Q: What is the target, and where does the binder sit on it?

A: It is an ABM domain-containing protein from the fungal family Ustilaginaceae, possibly just one domain. The site spans β-strands and neighboring helices and loops.

Q: The target sequence is: MINLVYTLGIQAKRAAEADKIIEMLKRVAARANSDEEPDCHGYIPGRSRDDPNTTIVFEQYDNKGSDVATQKHRAGEDFQALMAQAKGLTTSIDMKFFDHV

The starting design, a 68-residue minibinder, is: SPTEEQKKKLKEIGEDYVKKVKKAVEDYKEALKKAGSGDNKSVALARFTLTLDKLFLKMLIQTDNVLN

In silico complex, binder last:
């Protein structure tokens, strides 16, 4: 059962910074959608067609063990690299939680 | 060597961060009281942890915007 659903919105400083964020997100998504993160049921980054500086990630995790699943996701090397660089690449972030319907 | 205007903005950023962390703690306590199962408590903890991560990163981004 999926009960942890959220979006992470990322506003990059410029298009070049968005390119770097997207490159890192592709690697983060590859791991999140793999057997390394069995409790992740979707990690889908998207880049806005109307504003190339804007990226969103739609994320879904199991209800059972959601705290463990998110800690495993946060432990990934590519995730940690993205978080370490985010300050220098972004102007803002936003996060919204959703109920699975 | 931040200016006085930058110092004022940094203070406001820090105060806002502390306020939002306190609210997140209270929201988490309330979510635990309403949780009827271990699964719901796990979700509440995950949401709380992600919220803290977001608040901290947002604070860092805001600080960087003021100084640069």
């Amino acid at each position: 059962m999926i009960n942890l659903v959220y979006t992470l919105g990322i506003q990059a400083k410029r298009a070049a910074e968005a390119d770097k964020i997207i490159e890192m997100l592709k690697r983060v998504a590859a791991r999140a959608n793999s057997d390394e993160e069995p409790d992740c049921h979707g990690y889908i980054p998207g880049r806005s067609r109307d504003d190339p500086n804007t990226t969103i990630v739609f994320e879904q995790y199991d209800n059972k063990g959601s705290d463990v699943a998110t800690q495993k996701h946060r432990a990934g090397e590519d995730f940690q690299a993205l978080m370490a660089q985010a300050k220098g690449l972004t102007t803002s972030i936003d996060m919204k939680f959703f109920d699975h319907v | 060597s931040p200016t006085e205007e930058q110092k004022k903005k940094l203070k406001e950023i820090g105060e806002d961060y502390v306020k939002k962390v306190k609210k997140a703690v209270e929201d988490y306590k309330e979510a635990l009281k309403k949780a009827g199962s271990g699964d719901n408590k796990s979700v509440a903890l995950a949401r709380f942890t992600l919220t803290l991560d977001k608040l901290f990163l947002k604070m860092l981004i805001q600080t960087d915007n003021v100084l640069n």

What are the structures and outcomes based on?

A: All of them come from a structure prediction model, not from laboratory measurement. The binder meets the target through its second helix, and each mutant is compared with the working design, the best so far.

Q: What happens with L50A, K54F, D64R and N65I in the binder?

A: The predicted effect is strongly negative, leaving no reliable pose. L50 normally rests on target Y6, M95 and F97, a surface alanine may be too small to cover. R64 also replaces the salt bridge to target K13 with like charges. The individual effects cannot be separated.

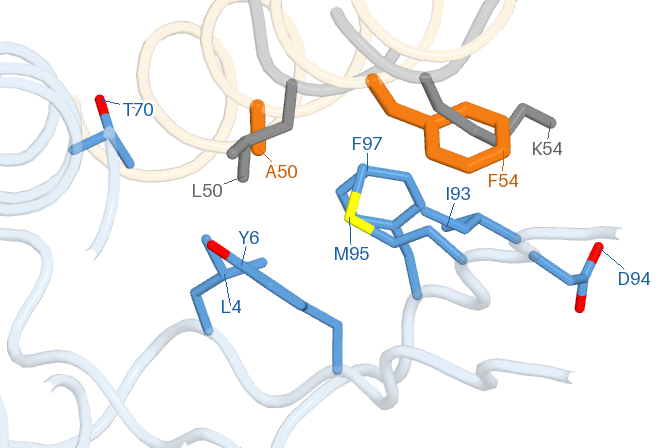
L50A and K54F near target Y6, I93, M95 and F97, with old side chains gray, new ones orange and target residues blue. Each close-up shows one of several predicted models, with close polar atoms joined by dashes; the text goes by what most predictions agree on, which may be fewer bonds.

Q: And D39L with D64P?

A: The pair is computed to be highly unfavorable, and its placement is uncertain. D39 lies against target N63 and K64, polar surroundings for a leucine. Proline removes the charge that pairs with target K13 and may distort the helix end.

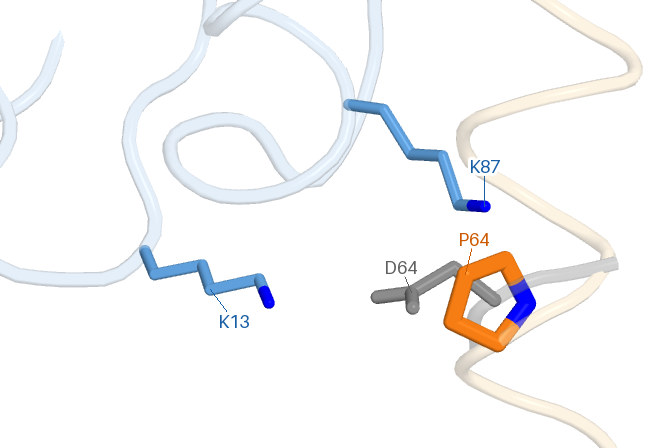
D64P overlaid on the earlier pose, beside target K13 and K87.

Q: How about L45I, D53E, L57Y and I61P?

A: By the model, this mutant is far less likely to bind, with no dependable pose. Proline could kink the helix where I61 meets target K87, T90, T91 and I93. Tyrosine may crowd target A86 and I93, while the longer E53 could shift the salt bridge to target R74.

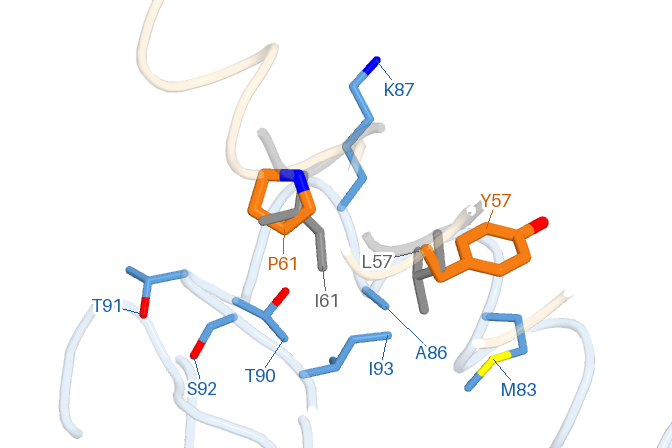
I61P and L57Y overlaid on the earlier pose, near target A86, K87, T91 and I93.

Q: What do A46E, L60V and D64N do?

A: They are predicted to be very deleterious, and the model cannot settle on a pose. A46 sits against target S66 and D67, so glutamate would bring bulk and negative charge beside an acid. Neutral N64 also cannot form the salt bridge with target K13.

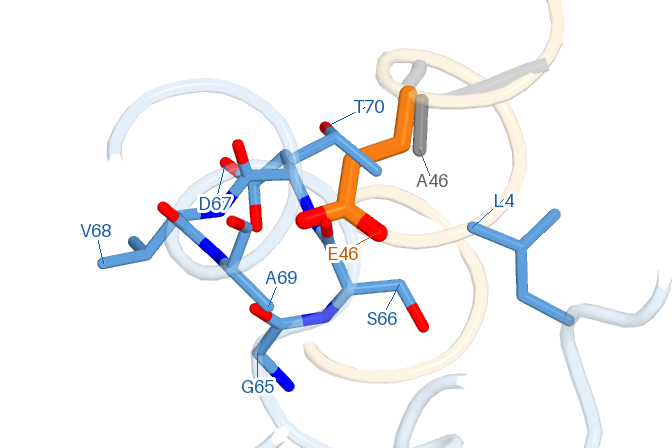
A46E overlaid on the earlier pose, near target L4, S66 and D67.

Q: What about L45N, A46D, R47S and K54R?

A: This mutant is far inferior by the score and has no trustworthy pose. Again an acid at 46 would face target D67. Serine is probably too short to replace R47, which touches target L4 and F97, hydrogen-bonds to the N3 backbone and pairs with D99.

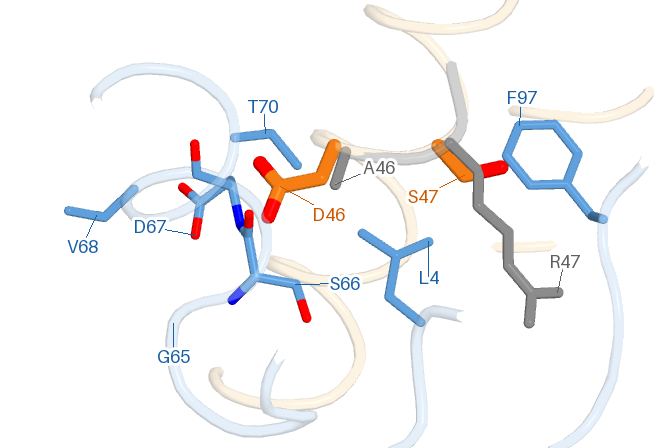
R47S and A46D overlaid on the earlier pose, near target L4, D67 and F97.

Q: And I13V with D64H?

A: The predicted effect is sharply negative, with the pose unresolved. Histidine gives up the negative charge facing target K13. Binder I13, in the first helix, has no consistent target contact, but shortening it might loosen the fold, so D64H cannot take all the blame.

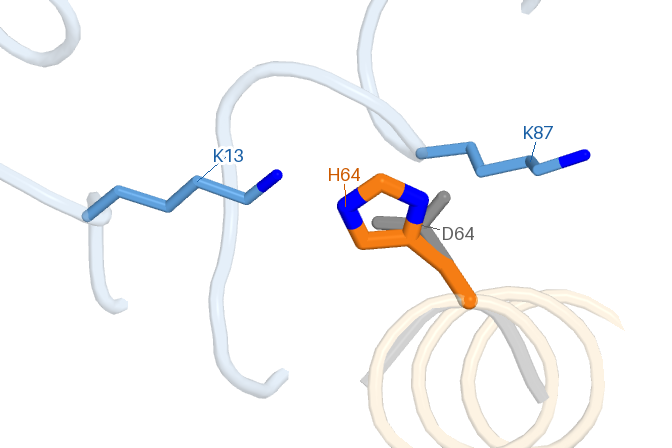
D64H overlaid on the earlier pose, beside target K13 and K87.

Q: How do V43T, L50F and I61H fare?

A: They are computed to be very unfavorable, and no clear pose emerges. A rigid phenylalanine may not fit where L50 meets target Y6, M95 and F97. The other mutations add polarity at contacts with target N63 and around I93.

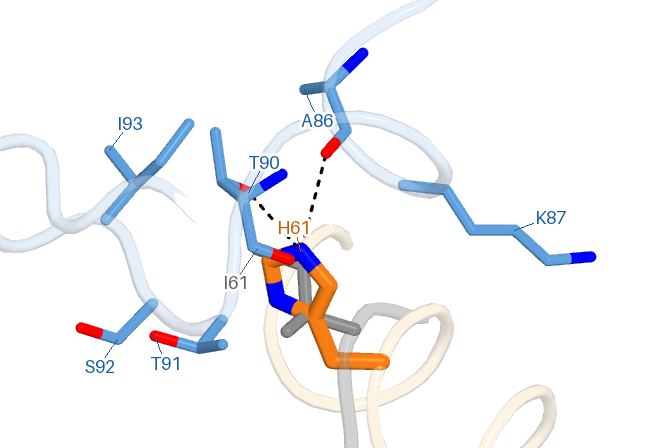
I61H near target K87, T90, T91 and I93.

Q: What about R47H and I61Y?

A: The pair is predicted to be about neutral and is not kept. H47 still touches target F97 but loses N3, L4 and D99. Y61 hydrogen-bonds to target T90, and binder K54 gains a salt bridge with target D94, perhaps compensating. The link from binder D64 to target K13 disappears, so it seems dispensable here.

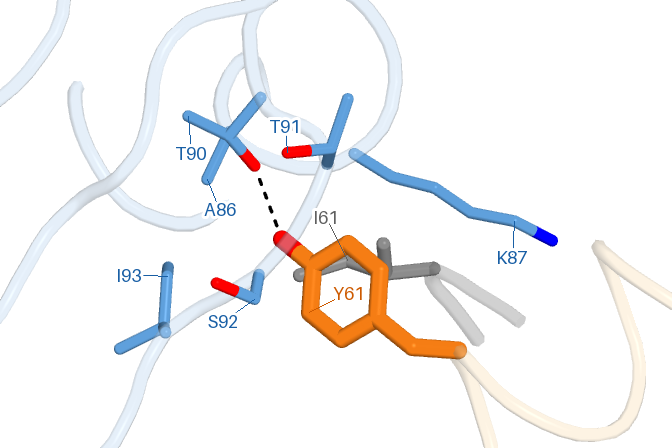
I61Y near target T90, T91, S92 and I93.

Q: And K54F with I61V?

A: The predicted effect is positive, and this becomes the working design. F54 lies across target I93, D94 and M95, an exposed strand surface that plausibly suits a ring better than a charged lysine. The smaller V61 retains target K87 and T91, while binder L50 gains target L4 and T70. K54F also appeared in the failed mutant with L50A, so it does not guarantee a gain.

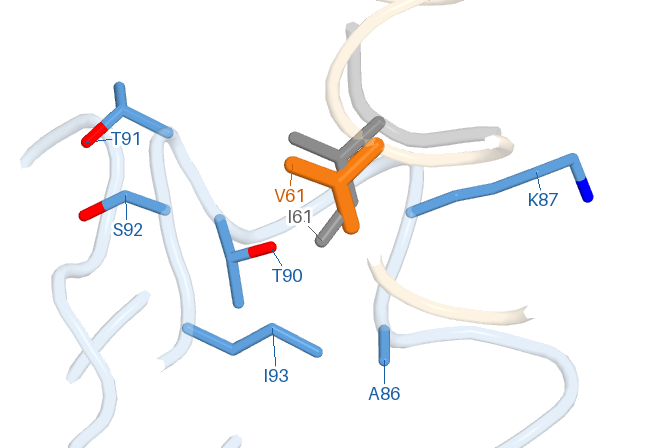
I61V near target K87, T90, T91 and I93.

Q: What comes of N40L, S42V, R47A and L50K?

A: The model finds this mutant much less likely to bind and gives no firm pose. Valine lacks the hydroxyl S42 offers to the target's G65–D67 stretch. Alanine strips the side chain that rests on target L4 and F97, and K50 would put a charge into the hydrophobic patch around target Y6 and M95.

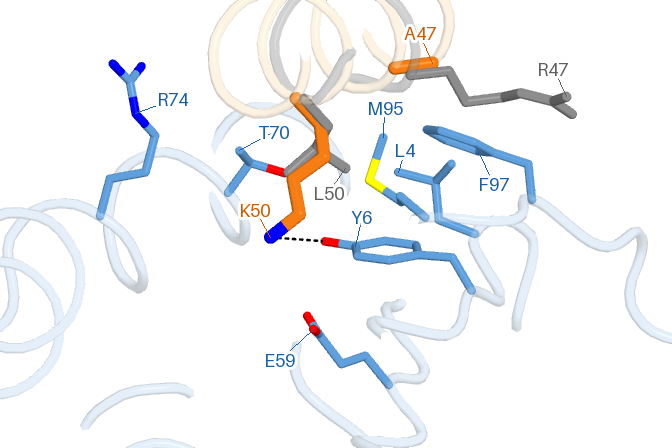
L50K and R47A near target L4, Y6, M95 and F97.

Q: How about L57K and D64M?

A: Together they are predicted to be strongly deleterious, without a reliable pose. L57 nestles among target M83, A86 and I93, where burying a charge is probably costly. Methionine at 64 also forfeits the salt bridge to target K13.

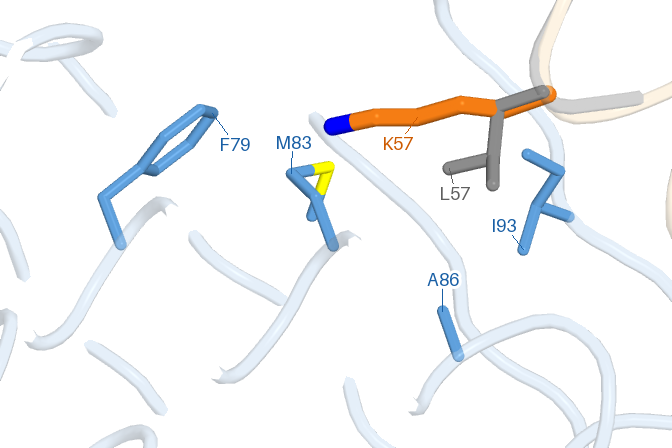
L57K overlaid on the earlier pose, near target F79, M83, A86 and I93.

Q: And A46Y, T49D, K58L and D64Y?

A: By the score this mutant is greatly inferior, and its position is undetermined. Tyrosine probably overfills the space A46 occupies against target S66 and D67. T49 hydrogen-bonds to target R74; aspartate might pair with that arginine but would also be near target D67. The other mutations alter contacts with target I93 and K13.

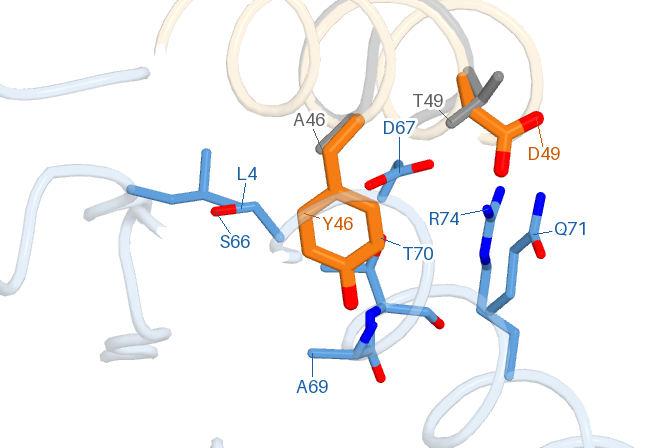
A46Y and T49D overlaid on the earlier pose, near target S66, D67 and R74.

Q: What do D39A, V43I, F54I and L60A do?

A: They are computed to be unfavorable, though less drastically. I54 keeps only target M95, losing I93 and D94, and binder L50 and K58 lose packing too. That suggests the ring's breadth matters. A39 also loses target K64, and I43's new contact with target I2 does not make up the difference.

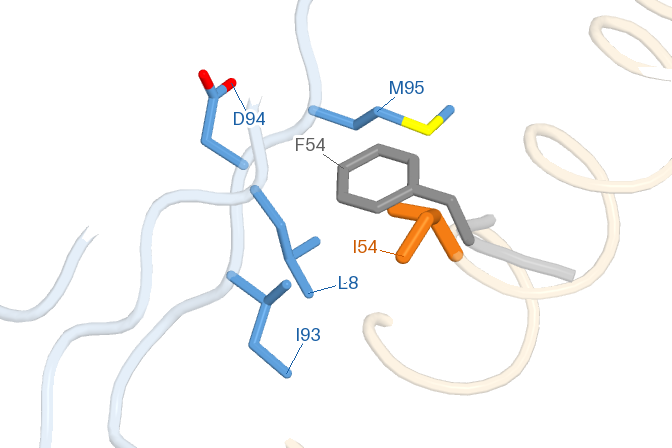
F54I near target L8, I93, D94 and M95.

Q: What about S42N, T49N and L57M?

A: This mutant is more likely to bind, by the model, and becomes the working design. N42 hydrogen-bonds to the backbone of target K64 and, through its own backbone, to target S66. N49 bonds to target D67, whereas T49 bonded to R74. Flexible M57 stays against target M83 and I93. Each suits its surroundings chemically, but the contacts do not show which drives the gain.

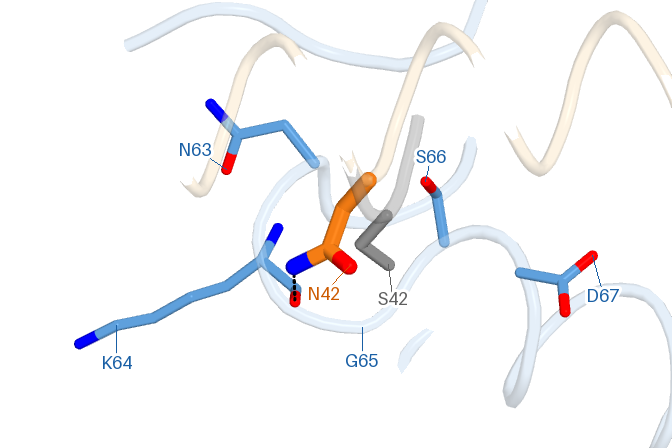
S42N near target N63, K64, S66 and D67.

Q: And F54R with L60V?

A: The predicted effect is heavily negative. F54 now covers target L8, I93, D94 and M95, but arginine keeps only M95, and binder K58 loses target I93. V60 rests on target K87, which L60 only grazed, so lost hydrophobic cover at 54 is the likelier cause.

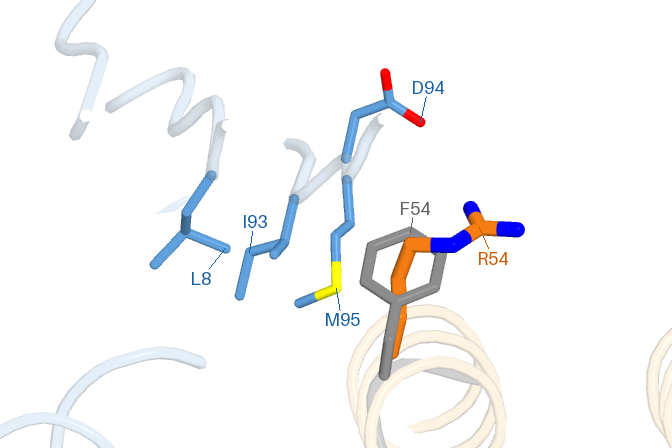
F54R near target L8, I93, D94 and M95.

Q: How do D16E, K20Q and K22E fare?

A: They are predicted to be roughly neutral and are not carried forward. All sit in the binder's first helix, without lasting target contact before or after. Binder R47 gains a hydrogen bond to the backbone of target F98, with no evident benefit.

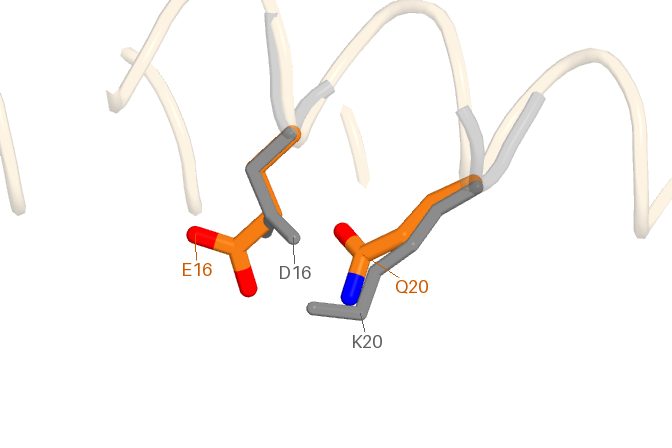
D16E and K20Q, with no target residue close enough to be drawn.

Q: What about L45F, R47K and L50R?

A: The combination is far inferior by the score. F45 still touches target D67, and K47 keeps the salt bridge to target D99. R50 gains one with target E59 but loses T70, and binder A46 loses target D67. Placing a charge among target Y6, M95 and F97 probably costs more than the new pairing returns.

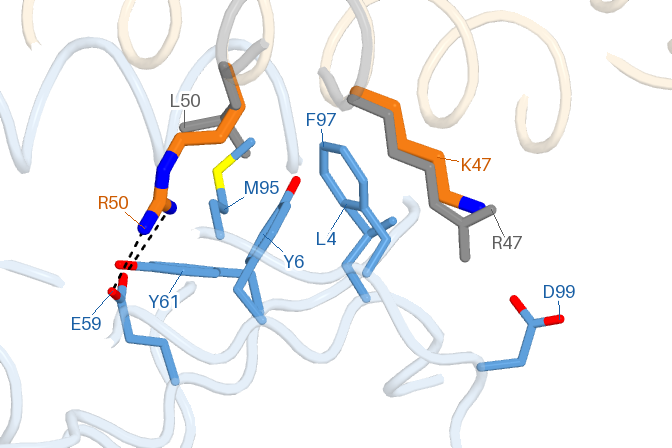
L50R and R47K near target Y6, E59, M95, F97 and D99.

Q: And D16E, N40Y, V43I and L55E?

A: These are predicted to be beneficial and are kept. Y40 leans on target I2, which N40 hardly reached, and I43 moves from target N63 to N3 and L4. Binder A46 also gains target L4, while D39 and N42 hydrogen-bond to target N63. E16 and E55 make no steady target contact, so fuller packing on the target's N-terminus is the likeliest explanation, although V43I also occurred in a losing mutant.

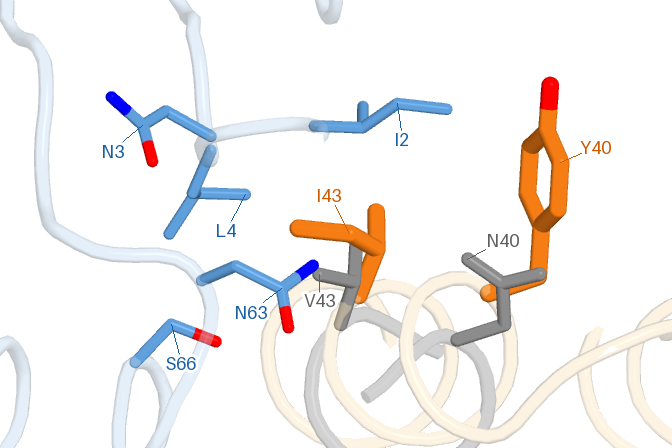
V43I and N40Y near target I2, N3, L4 and N63.

Q: Which design is best overall?

A: That one, which carries D16E, N40Y, S42N, V43I, T49N, K54F, L55E, L57M and I61V. It is far superior to the start by the score, with a confidently predicted interface. Its sequence is: SPTEEQKKKLKEIGEEYVKKVKKAVEDYKEALKKAGSGDYKNIALARFNLTLDFEFMKMLVQTDNVLN

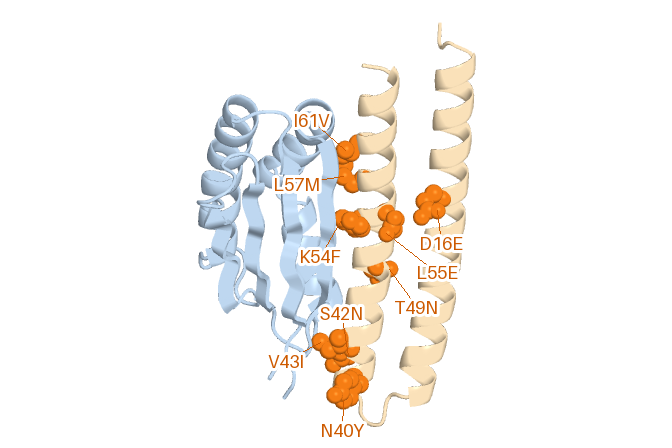
The final complex, with the target pale blue, the binder pale orange and side chains that differ from the start as orange spheres.

Q: What does this target want from a binder?

A: The predictions favor a helix with a hydrophobic center: leucine at binder position 50 against target Y6, M95 and F97, phenylalanine at 54 over L8, I93 and M95, and methionine or leucine at 57 against M83 and I93. Tyrosine at 40 and isoleucine at 43 extend that packing to the target's N-terminus, while valine suffices at 61.

Around this center they favor hydrogen-bonding side chains at 42 and 49, small alanine at 46, and the salt bridges from binder R47 and D53 to target D99 and R74. Keeping D64 is prudent, since every mutant replacing it fares badly, although its bridge to target K13 is absent from the final model.

The predictions argue against charges at 50, 54 or 57, smaller side chains at 50 or 54, bulk or acids at 46, and proline in the binding helix. Because every mutant combines mutations, these preferences remain inferences.